Mutational analysis of a minibinder against a PilZ domain protein

The target is a bacterial PilZ domain-containing protein, and the binder is an 86-residue minibinder. Every complex described here is a model, and every binding outcome is a prediction drawn from such models rather than a measurement.

Target sequence: MNMDERRDFVRLKKRIKVMYKVIVDRFASTAVPPNITYTDTLSGNGMTFMSAKKIDEGVKLDITFEIEDGKKQGIDTAGVVLGSKQLDGGEHEIRVKFTDIDEPQKDRLARYVMREQVKTKKK

Starting binder sequence: GFDRKINGVAVEVDGKPEESVSYIIEESEDTIVIESLVKVGSRTLKVVVEVKKEETFTNNVLPKEVEVEGRKVKLYIFEQQIPKPQ

Predicted complex (target, then binder):
Amino acid sequence: MNMDERRDFVRLKKRIKVMYKVIVDRFASTAVPPNITYTDTLSGNGMTFMSAKKIDEGVKLDITFEIEDGKKQGIDTAGVVLGSKQLDGGEHEIRVKFTDIDEPQKDRLARYVMREQVKTKKK
Amino acid sequence: GFDRKINGVAVEVDGKPEESVSYIIEESEDTIVIESLVKVGSRTLKVVVEVKKEETFTNNVLPKEVEVEGRKVKLYIFEQQIPKPQ
């Protein structure tokens, strides 16, 4: 895999469990219950996931998920909703950009995505 | 699909977020009653709101405003989503 493909935000189509909280700026995040969902796609800079309802563009999220890369620590990041799309059946696909992922976790995620994408292509 | 339930309440009193909030939820056929106890300084406010089940939660939250003992109280009622088993 060359570096240009990593720059082009390679998107892995894989179902990964995600916990997220909608940030309400006036309250500590501990006051907000987590939502649970699964990704449709994941990249080094963002994800899409499913929701029963629309989430407005610009809404900020706290996001937590785990990847199977041999490390114990999950990935925590802030994100912002870029948009939502209602699908057949009434569920919404929510597109999110990560806004404050630290560089070690971003590198970890990008490597995981590239490795898993290679596995998918060989199948 | 998702299961959805109310699983959180946050409160502002006169525009100030309060950290000491406890609440109970009583559900009936068409409505949900949320009784909150909010500590403000040395006093405790009891705040009761009713929400119709048909009301729409935007961005997983439903704001409600009431006046209690001359204070403006704004509740943020949170909906939690959890995927149904396949």
């Amino acid at each position: 895999m060359n570096m240009d493909e990593r720059r082009d935000f390679v998107r892995l189509k894989k179902r990964i469990k995600v916990m997220y909280k909608v940030i309400v700026d006036r309250f500590a995040s501990t006051a907000v219950p987590p939502n649970i969902t699964y990704t449709d796609t994941l990249s080094g800079n963002g994800m899409t996931f499913m929701s029963a309802k629309k989430i407005d563009e610009g809404v900020k999220l706290d996001i937590t998920f785990e990847i199977e890369d041999g490390k114990k620590q999950g990935i925590d990041t802030a994100g912002v909703v870029l948009g939502s799309k209602q699908l057949d059946g009434g569920e919404h696909e929510i597109r999110v950009k990560f806004t404050d992922i630290d560089e070690p976790q971003k590198d970890r995620l990008a490597r995981y995505v590239m490795r898993e994408q290679v596995k998918t292509k060989k199948k | 699909g998702f299961d959805r339930k109310i699983n959180g309440v946050a409160v502002e009193v006169d525009g100030k977020p309060e950290e000491s909030v406890s609440y109970i939820i009583e559900e009936s056929e068409d409505t949900i009653v949320i009784e909150s106890l909010v500590k403000v300084g040395s006093r405790t406010l009891k705040v009761v709101v009713e929400v119709k089940k048909e009301e729409t939660f935007t961005n997983n939250v439903l704001p409600k405003e009431v006046e209690v003992e001359g204070r403006k109280v704004k509740l943020y009622i949170f909906e939690q989503q959890i995927p149904k088993p396949q």

The site spans several target strands and their neighboring loops. It offers nonpolar surface at V24, F27, V32 and P33, a patch around T37, M50 and A52, and charges at R26, K53 and D56. The starting binder meets it mainly through its first and sixth strands and the loop carrying N59. Each design below is made from the running best and compared with it.

(1) The first design combines A10R, E12D, P17Y and F57V, and predicted affinity falls. Binder E12 forms a salt bridge with target R26 and rests against F27, whereas the shorter aspartate makes no stable contact. Y17 keeps proline's contact with target F27 but not with R26, and R10 lies against F27 as alanine does. Loop position 57 remains peripheral, although binder N59 and N60 lose contacts with target D56 and V22. A weaker hold on target R26 plausibly contributes, and the starting design remains the running best.

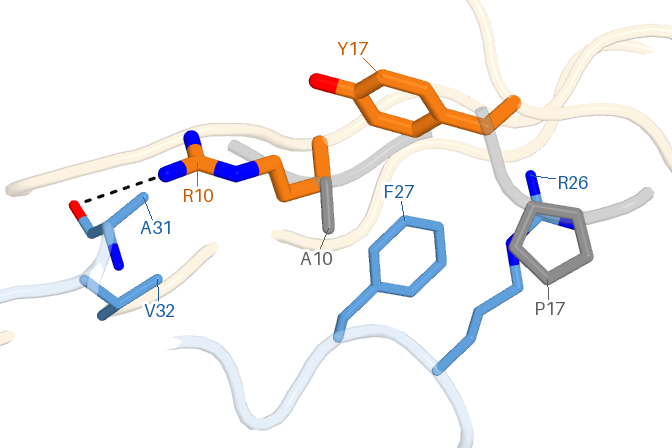
Binder mutations P17Y and A10R near target R26, F27, A31 and V32, with old side chains in gray, new ones in orange and target residues in blue. Throughout, dashed lines are the polar contacts of just the one model drawn; the text follows the consensus of the predictions, so the two can differ.

(2) Together, E12M, P17F and F78V are predicted to be severely damaging. The complex cannot be modeled with confidence, so only the original contacts can guide interpretation. Methionine cannot form a salt bridge with target R26, and phenylalanine is much bulkier than the proline beside R26 and F27. In the sixth strand, valine probably covers less of target V24, V32 and P33 than the F78 ring.

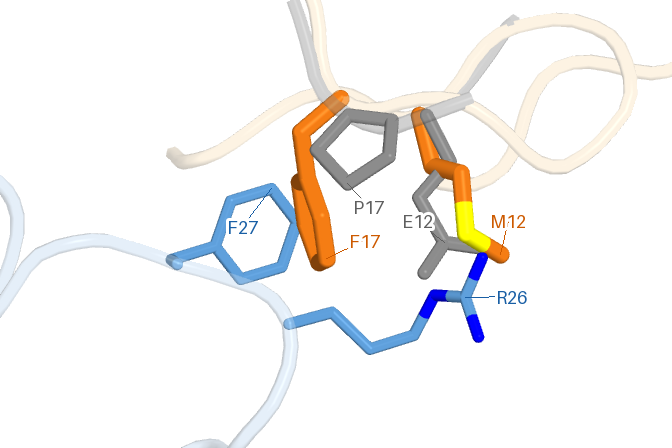
P17F and E12M, laid onto the earlier pose, beside target R26 and F27.

(3) The design carrying F2S, E12A, Y76E and E79G underperforms badly in silico and yields no reliable pose. In the running best, binder F2 lies against target T37, M50, S51, A52 and E91, while Y76 covers V24 and F27. Serine and glutamate are poor substitutes for rings on such surfaces. The other mutations remove the acids paired with target R26 and K53, so no single loss can be blamed.

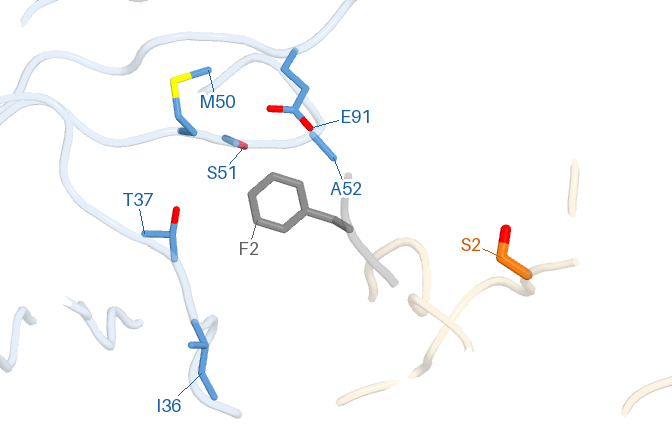
F2S, laid onto the earlier pose, with target I36, T37, M50, S51, A52 and E91.

(4) With F2D, Y76L, E79W and P83V, predicted affinity falls steeply and the binder's placement is uncertain. Aspartate would bring a negative charge near target M50 and E91, and tryptophan cannot pair with target K53 as glutamate does. Leucine and valine are nonpolar, but may fit less well than Y76 against target V24 and F27, or P83 against target I36 and Y38.

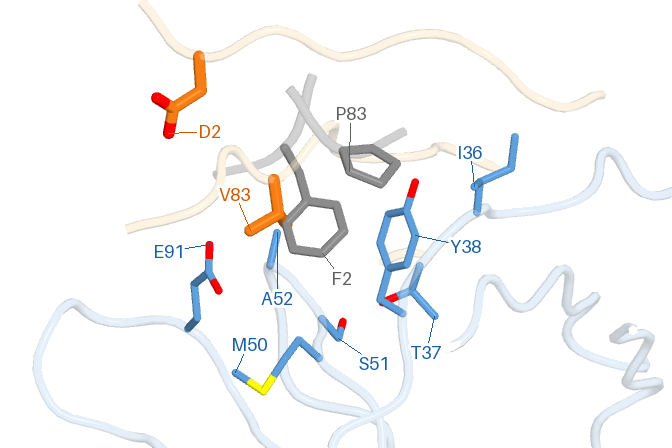
F2D and P83V, laid onto the earlier pose, among target I36, T37, Y38, M50, S51, A52 and E91.

(5) The single mutation E29K is predicted to be advantageous. Neither side chain at this binder loop position contacts the target consistently, so the contacts offer no direct explanation. Elsewhere, binder N59 gains a backbone hydrogen bond with target K54 and binder Q80 settles against target P33, while Y76 leaves target V24 and E79 loosens from target K53. This design becomes the running best.

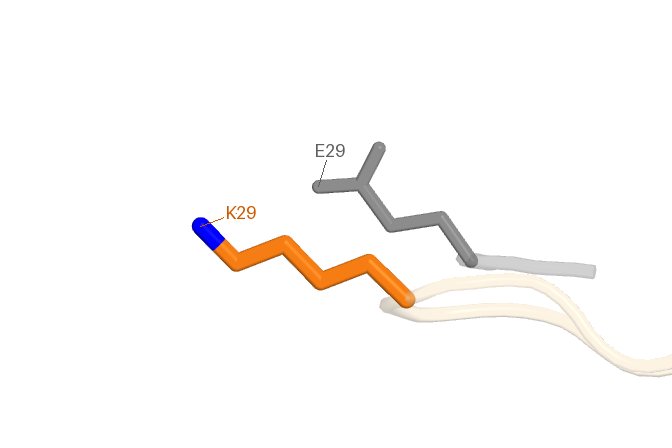
E29K, with no target residue close enough to be drawn.

(6) V48T alone causes a large fall in predicted affinity, leaving no credible pose. Binder V48, in the fourth strand, has no persistent contact with the target. Threonine has nearly the same shape but replaces a methyl group with a hydroxyl, which may disturb nonpolar packing that supports the binder's fold. That explanation remains an inference.

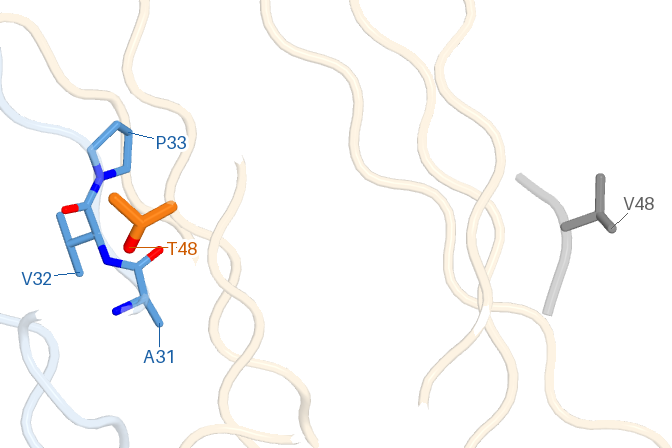
V48T, laid onto the earlier pose, with target A31, V32 and P33.

(7) Combining F2V, T56S and Q80E is predicted to be highly damaging, and the model cannot place the binder reliably. Valine is hydrophobic but probably too small to span the target patch around M50. Binder Q80 hydrogen-bonds to the backbone of target P34, and glutamate lacks its side-chain donor. Binder T56 only grazes target K53.

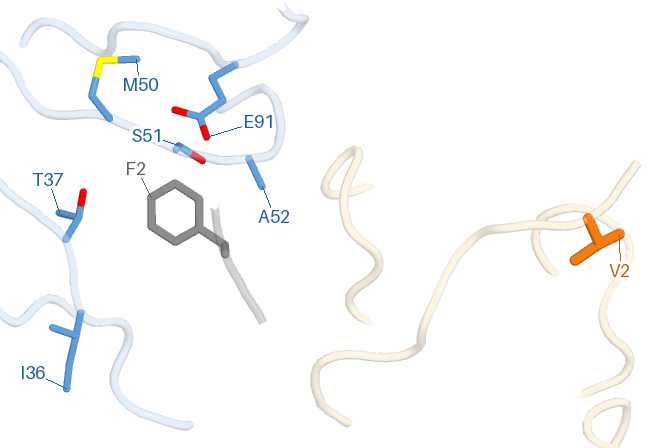
F2V, laid onto the earlier pose, facing target I36, T37, M50, S51, A52 and E91.

(8) A design with V11E, N59L, F78R and E79I underperforms by a wide margin in silico, with no dependable pose. Binder N59 hydrogen-bonds to both the side chain and backbone of target D56, which a leucine side chain cannot do. Arginine would put a charge where F78 meets the nonpolar target V24, V32 and P33. Binder V11 and E79 make only marginal contacts in the running best.

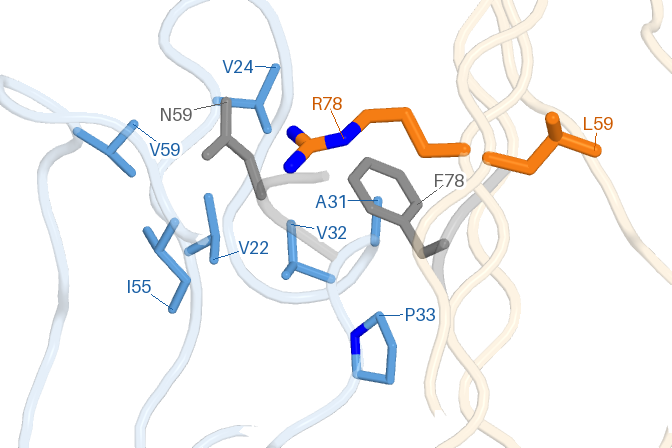
N59L and F78R, laid onto the earlier pose, with target V22, V24, A31, V32, P33, I55 and V59.

(9) Predicted affinity drops sharply with F57Y, N59E and E79D, and the binding mode is unresolved. Glutamate at binder position 59 would face target D56, exchanging a hydrogen-bond donor for a repelling charge. This is a likely contributor, since binder F57 and E79 only brush the target near K53, but it is not tested alone.

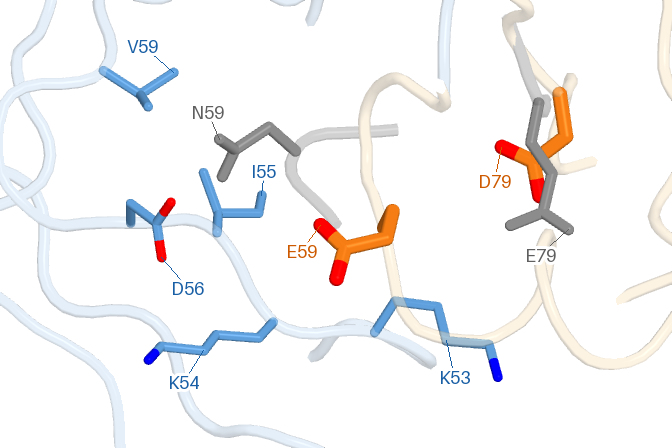
N59E and E79D, laid onto the earlier pose, near target K53, K54, I55, D56 and V59.

(10) F2K, K16E and F57S together are predicted to be very damaging, and no trustworthy complex emerges. Lysine might in principle pair with target E91, but it lacks the flat ring that lies against target T37, M50 and A52. Binder K16 has no regular target contact and F57 very little, although either could influence the binder's loop structure.

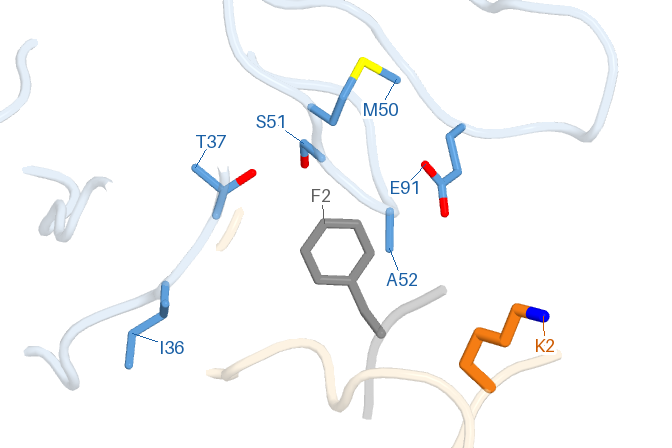
F2K, laid onto the earlier pose, beside target I36, T37, M50, S51, A52 and E91.

(11) The set F2Y, R4K, Y76E and Q80H strongly underperforms in silico and has no well-defined pose. Tyrosine keeps the ring at binder position 2, and lysine keeps the positive charge near target K53. Y76E, however, removes a ring from target F27, and histidine may not reproduce the Q80 hydrogen bond to target P34. Whether tyrosine alone would suit position 2 remains open.

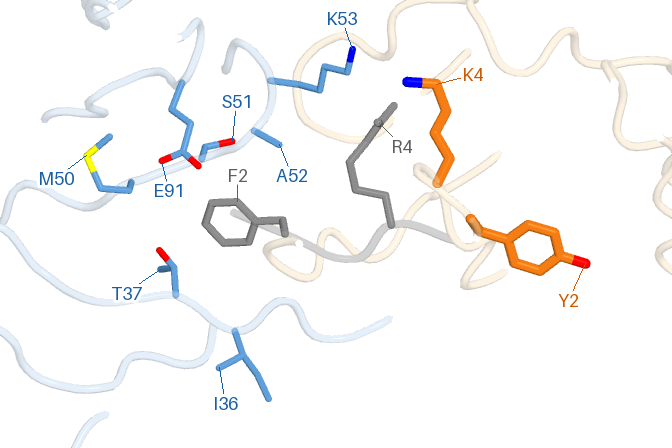
F2Y and R4K, laid onto the earlier pose, with target I36, T37, M50, S51, A52, K53 and E91.

(12) Introducing F2G, F78Y and E79L lowers predicted affinity greatly and leaves the pose in doubt. Glycine removes the side chain covering the target patch around M50. Tyrosine adds a hydroxyl near the nonpolar target V24, V32 and P33, and leucine removes an acid near target K53. The first change seems the most drastic, though the effects cannot be separated.

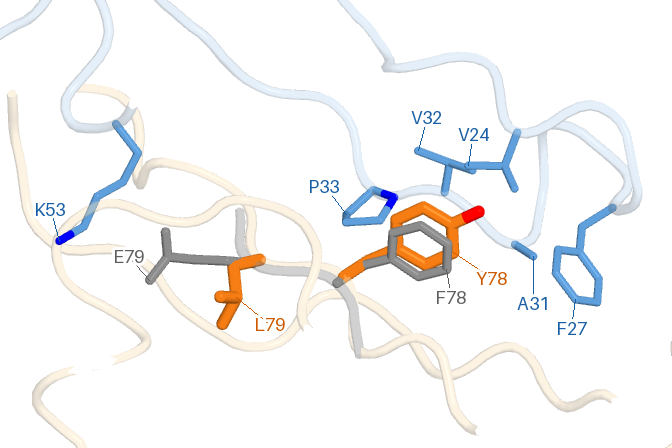
F78Y and E79L, laid onto the earlier pose, near target V24, F27, A31, V32, P33 and K53.

(13) With R4V, A10G and I32S, predicted affinity rises. Binder R4 rests on target A52 but places its positive charge close to target K53. Valine scarcely reaches A52 yet removes that charge, and the salt bridge from binder E79 to target K53 returns. Relief of repulsion is therefore a reasonable, though unisolated, explanation. Glycine largely gives up the contact with target F27, and binder position 32 stays outside the interface. All three mutations enter the running best.

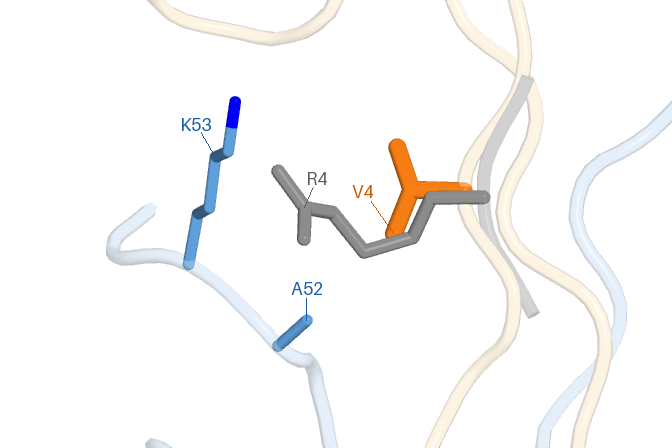
R4V beside target A52 and K53.

(14) The design adding I6P, G10A, T31S and S36A outperforms the running best in silico. Restoring alanine at binder position 10 returns a methyl group to the target F27 ring, and binder Y76 regains contact with target V24. Better nonpolar packing may account for the gain, but binder positions 6, 31 and 36, which make no lasting target contact, could act through the fold. All four mutations are carried forward.

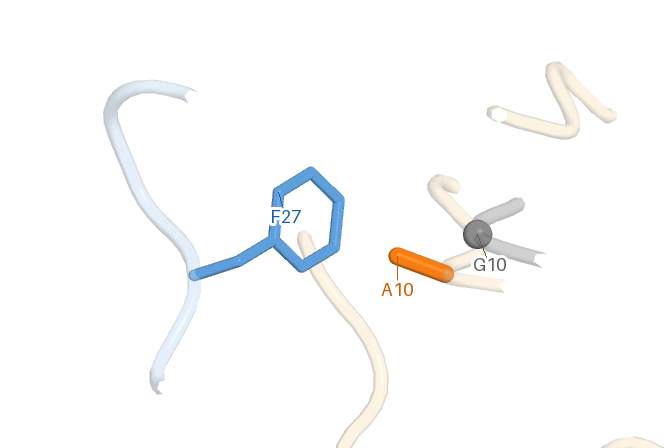
G10A next to target F27.

(15) On its own, N59A is predicted to be severely damaging. The binder's asparagine hydrogen-bonds to target D56 and lies against D56 and V59, whereas alanine loses these contacts and only grazes target V22. Binder N7, N60 and Y76 also lose contacts with target P33, N35 and V24, respectively, although binder F78 and Q80 gain contact with P33. The isolated mutation suggests that this amide anchors the loop, consistent with the leucine and glutamate designs.

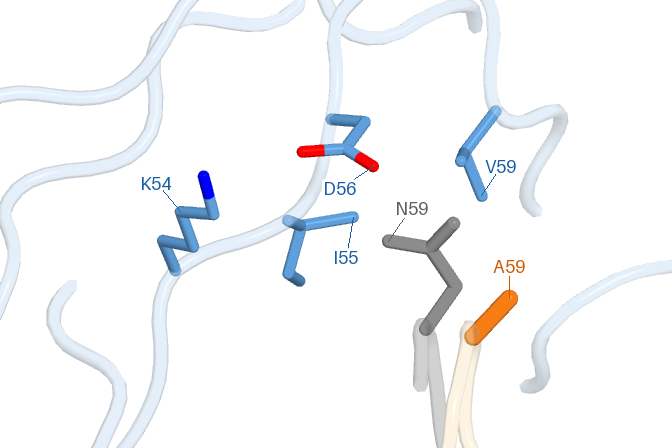
N59A with target K54, I55, D56 and V59.

(16) Predicted affinity falls markedly with F57I, T58S, V61I and Y76I. Binder Y76 spans target V24 and F27, while isoleucine reaches only F27. The enlarged I61 now meets target V24, but evidently does not compensate, and binder positions 57 and 58 remain peripheral. Loss of the ring may matter, although these modest contact changes do not fully explain so large a fall.

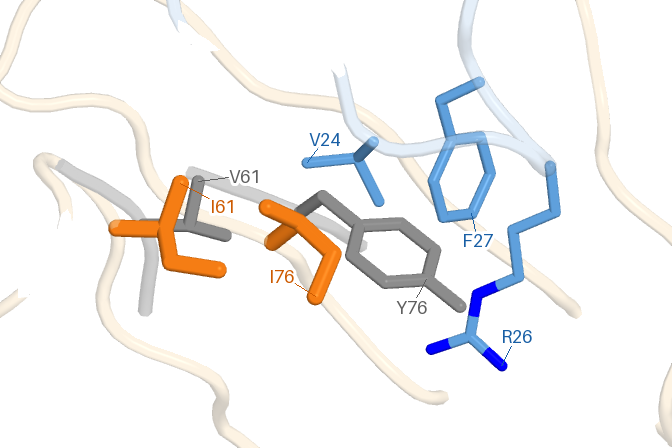
Y76I and V61I near target V24, R26 and F27.

Design 14 is the best overall. It differs from the start by R4V, I6P, E29K, T31S, I32S and S36A, has a confidently modeled interface, and is predicted to bind far better.

Final binder sequence: GFDVKPNGVAVEVDGKPEESVSYIIEESKDSSVIEALVKVGSRTLKVVVEVKKEETFTNNVLPKEVEVEGRKVKLYIFEQQIPKPQ

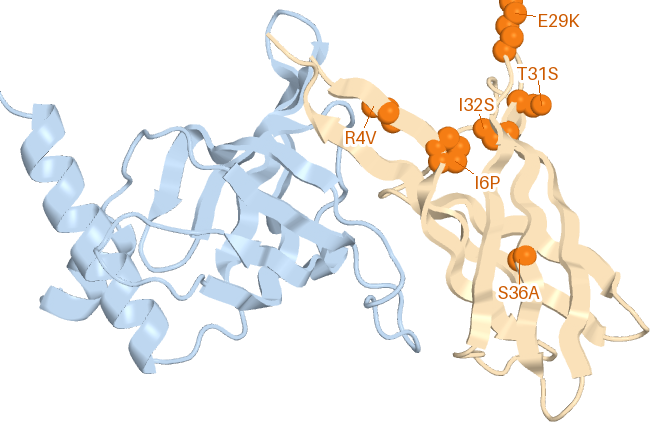
The final complex, with the target in pale blue, the binder in pale orange and side chains that differ from the start as orange spheres.

Against this target, the predictions most clearly favor asparagine at binder position 59, hydrogen-bonding to target D56. They also favor aromatic binder residues on the target's nonpolar patches: F2 against M50 and its neighbors, Y76 across V24 and F27, and F78 on V24 and V32. Compact A10 and P17 suit target F27, while glutamates at 12 and 79 complement target R26 and K53. These preferences rest on combined mutations and are less certain. In the binder's sixth strand, Q80 hydrogen-bonds to target P34, P83 lies on target I36 and Y38, and Q81, which is never mutated, hydrogen-bonds to target N35, I36, S51 and A52. The predictions argue against shrinking or charging the aromatic positions, placing a positive charge beside target K53 or a negative one beside D56, and substituting threonine for binder V48, even though it makes no steady contact with the target.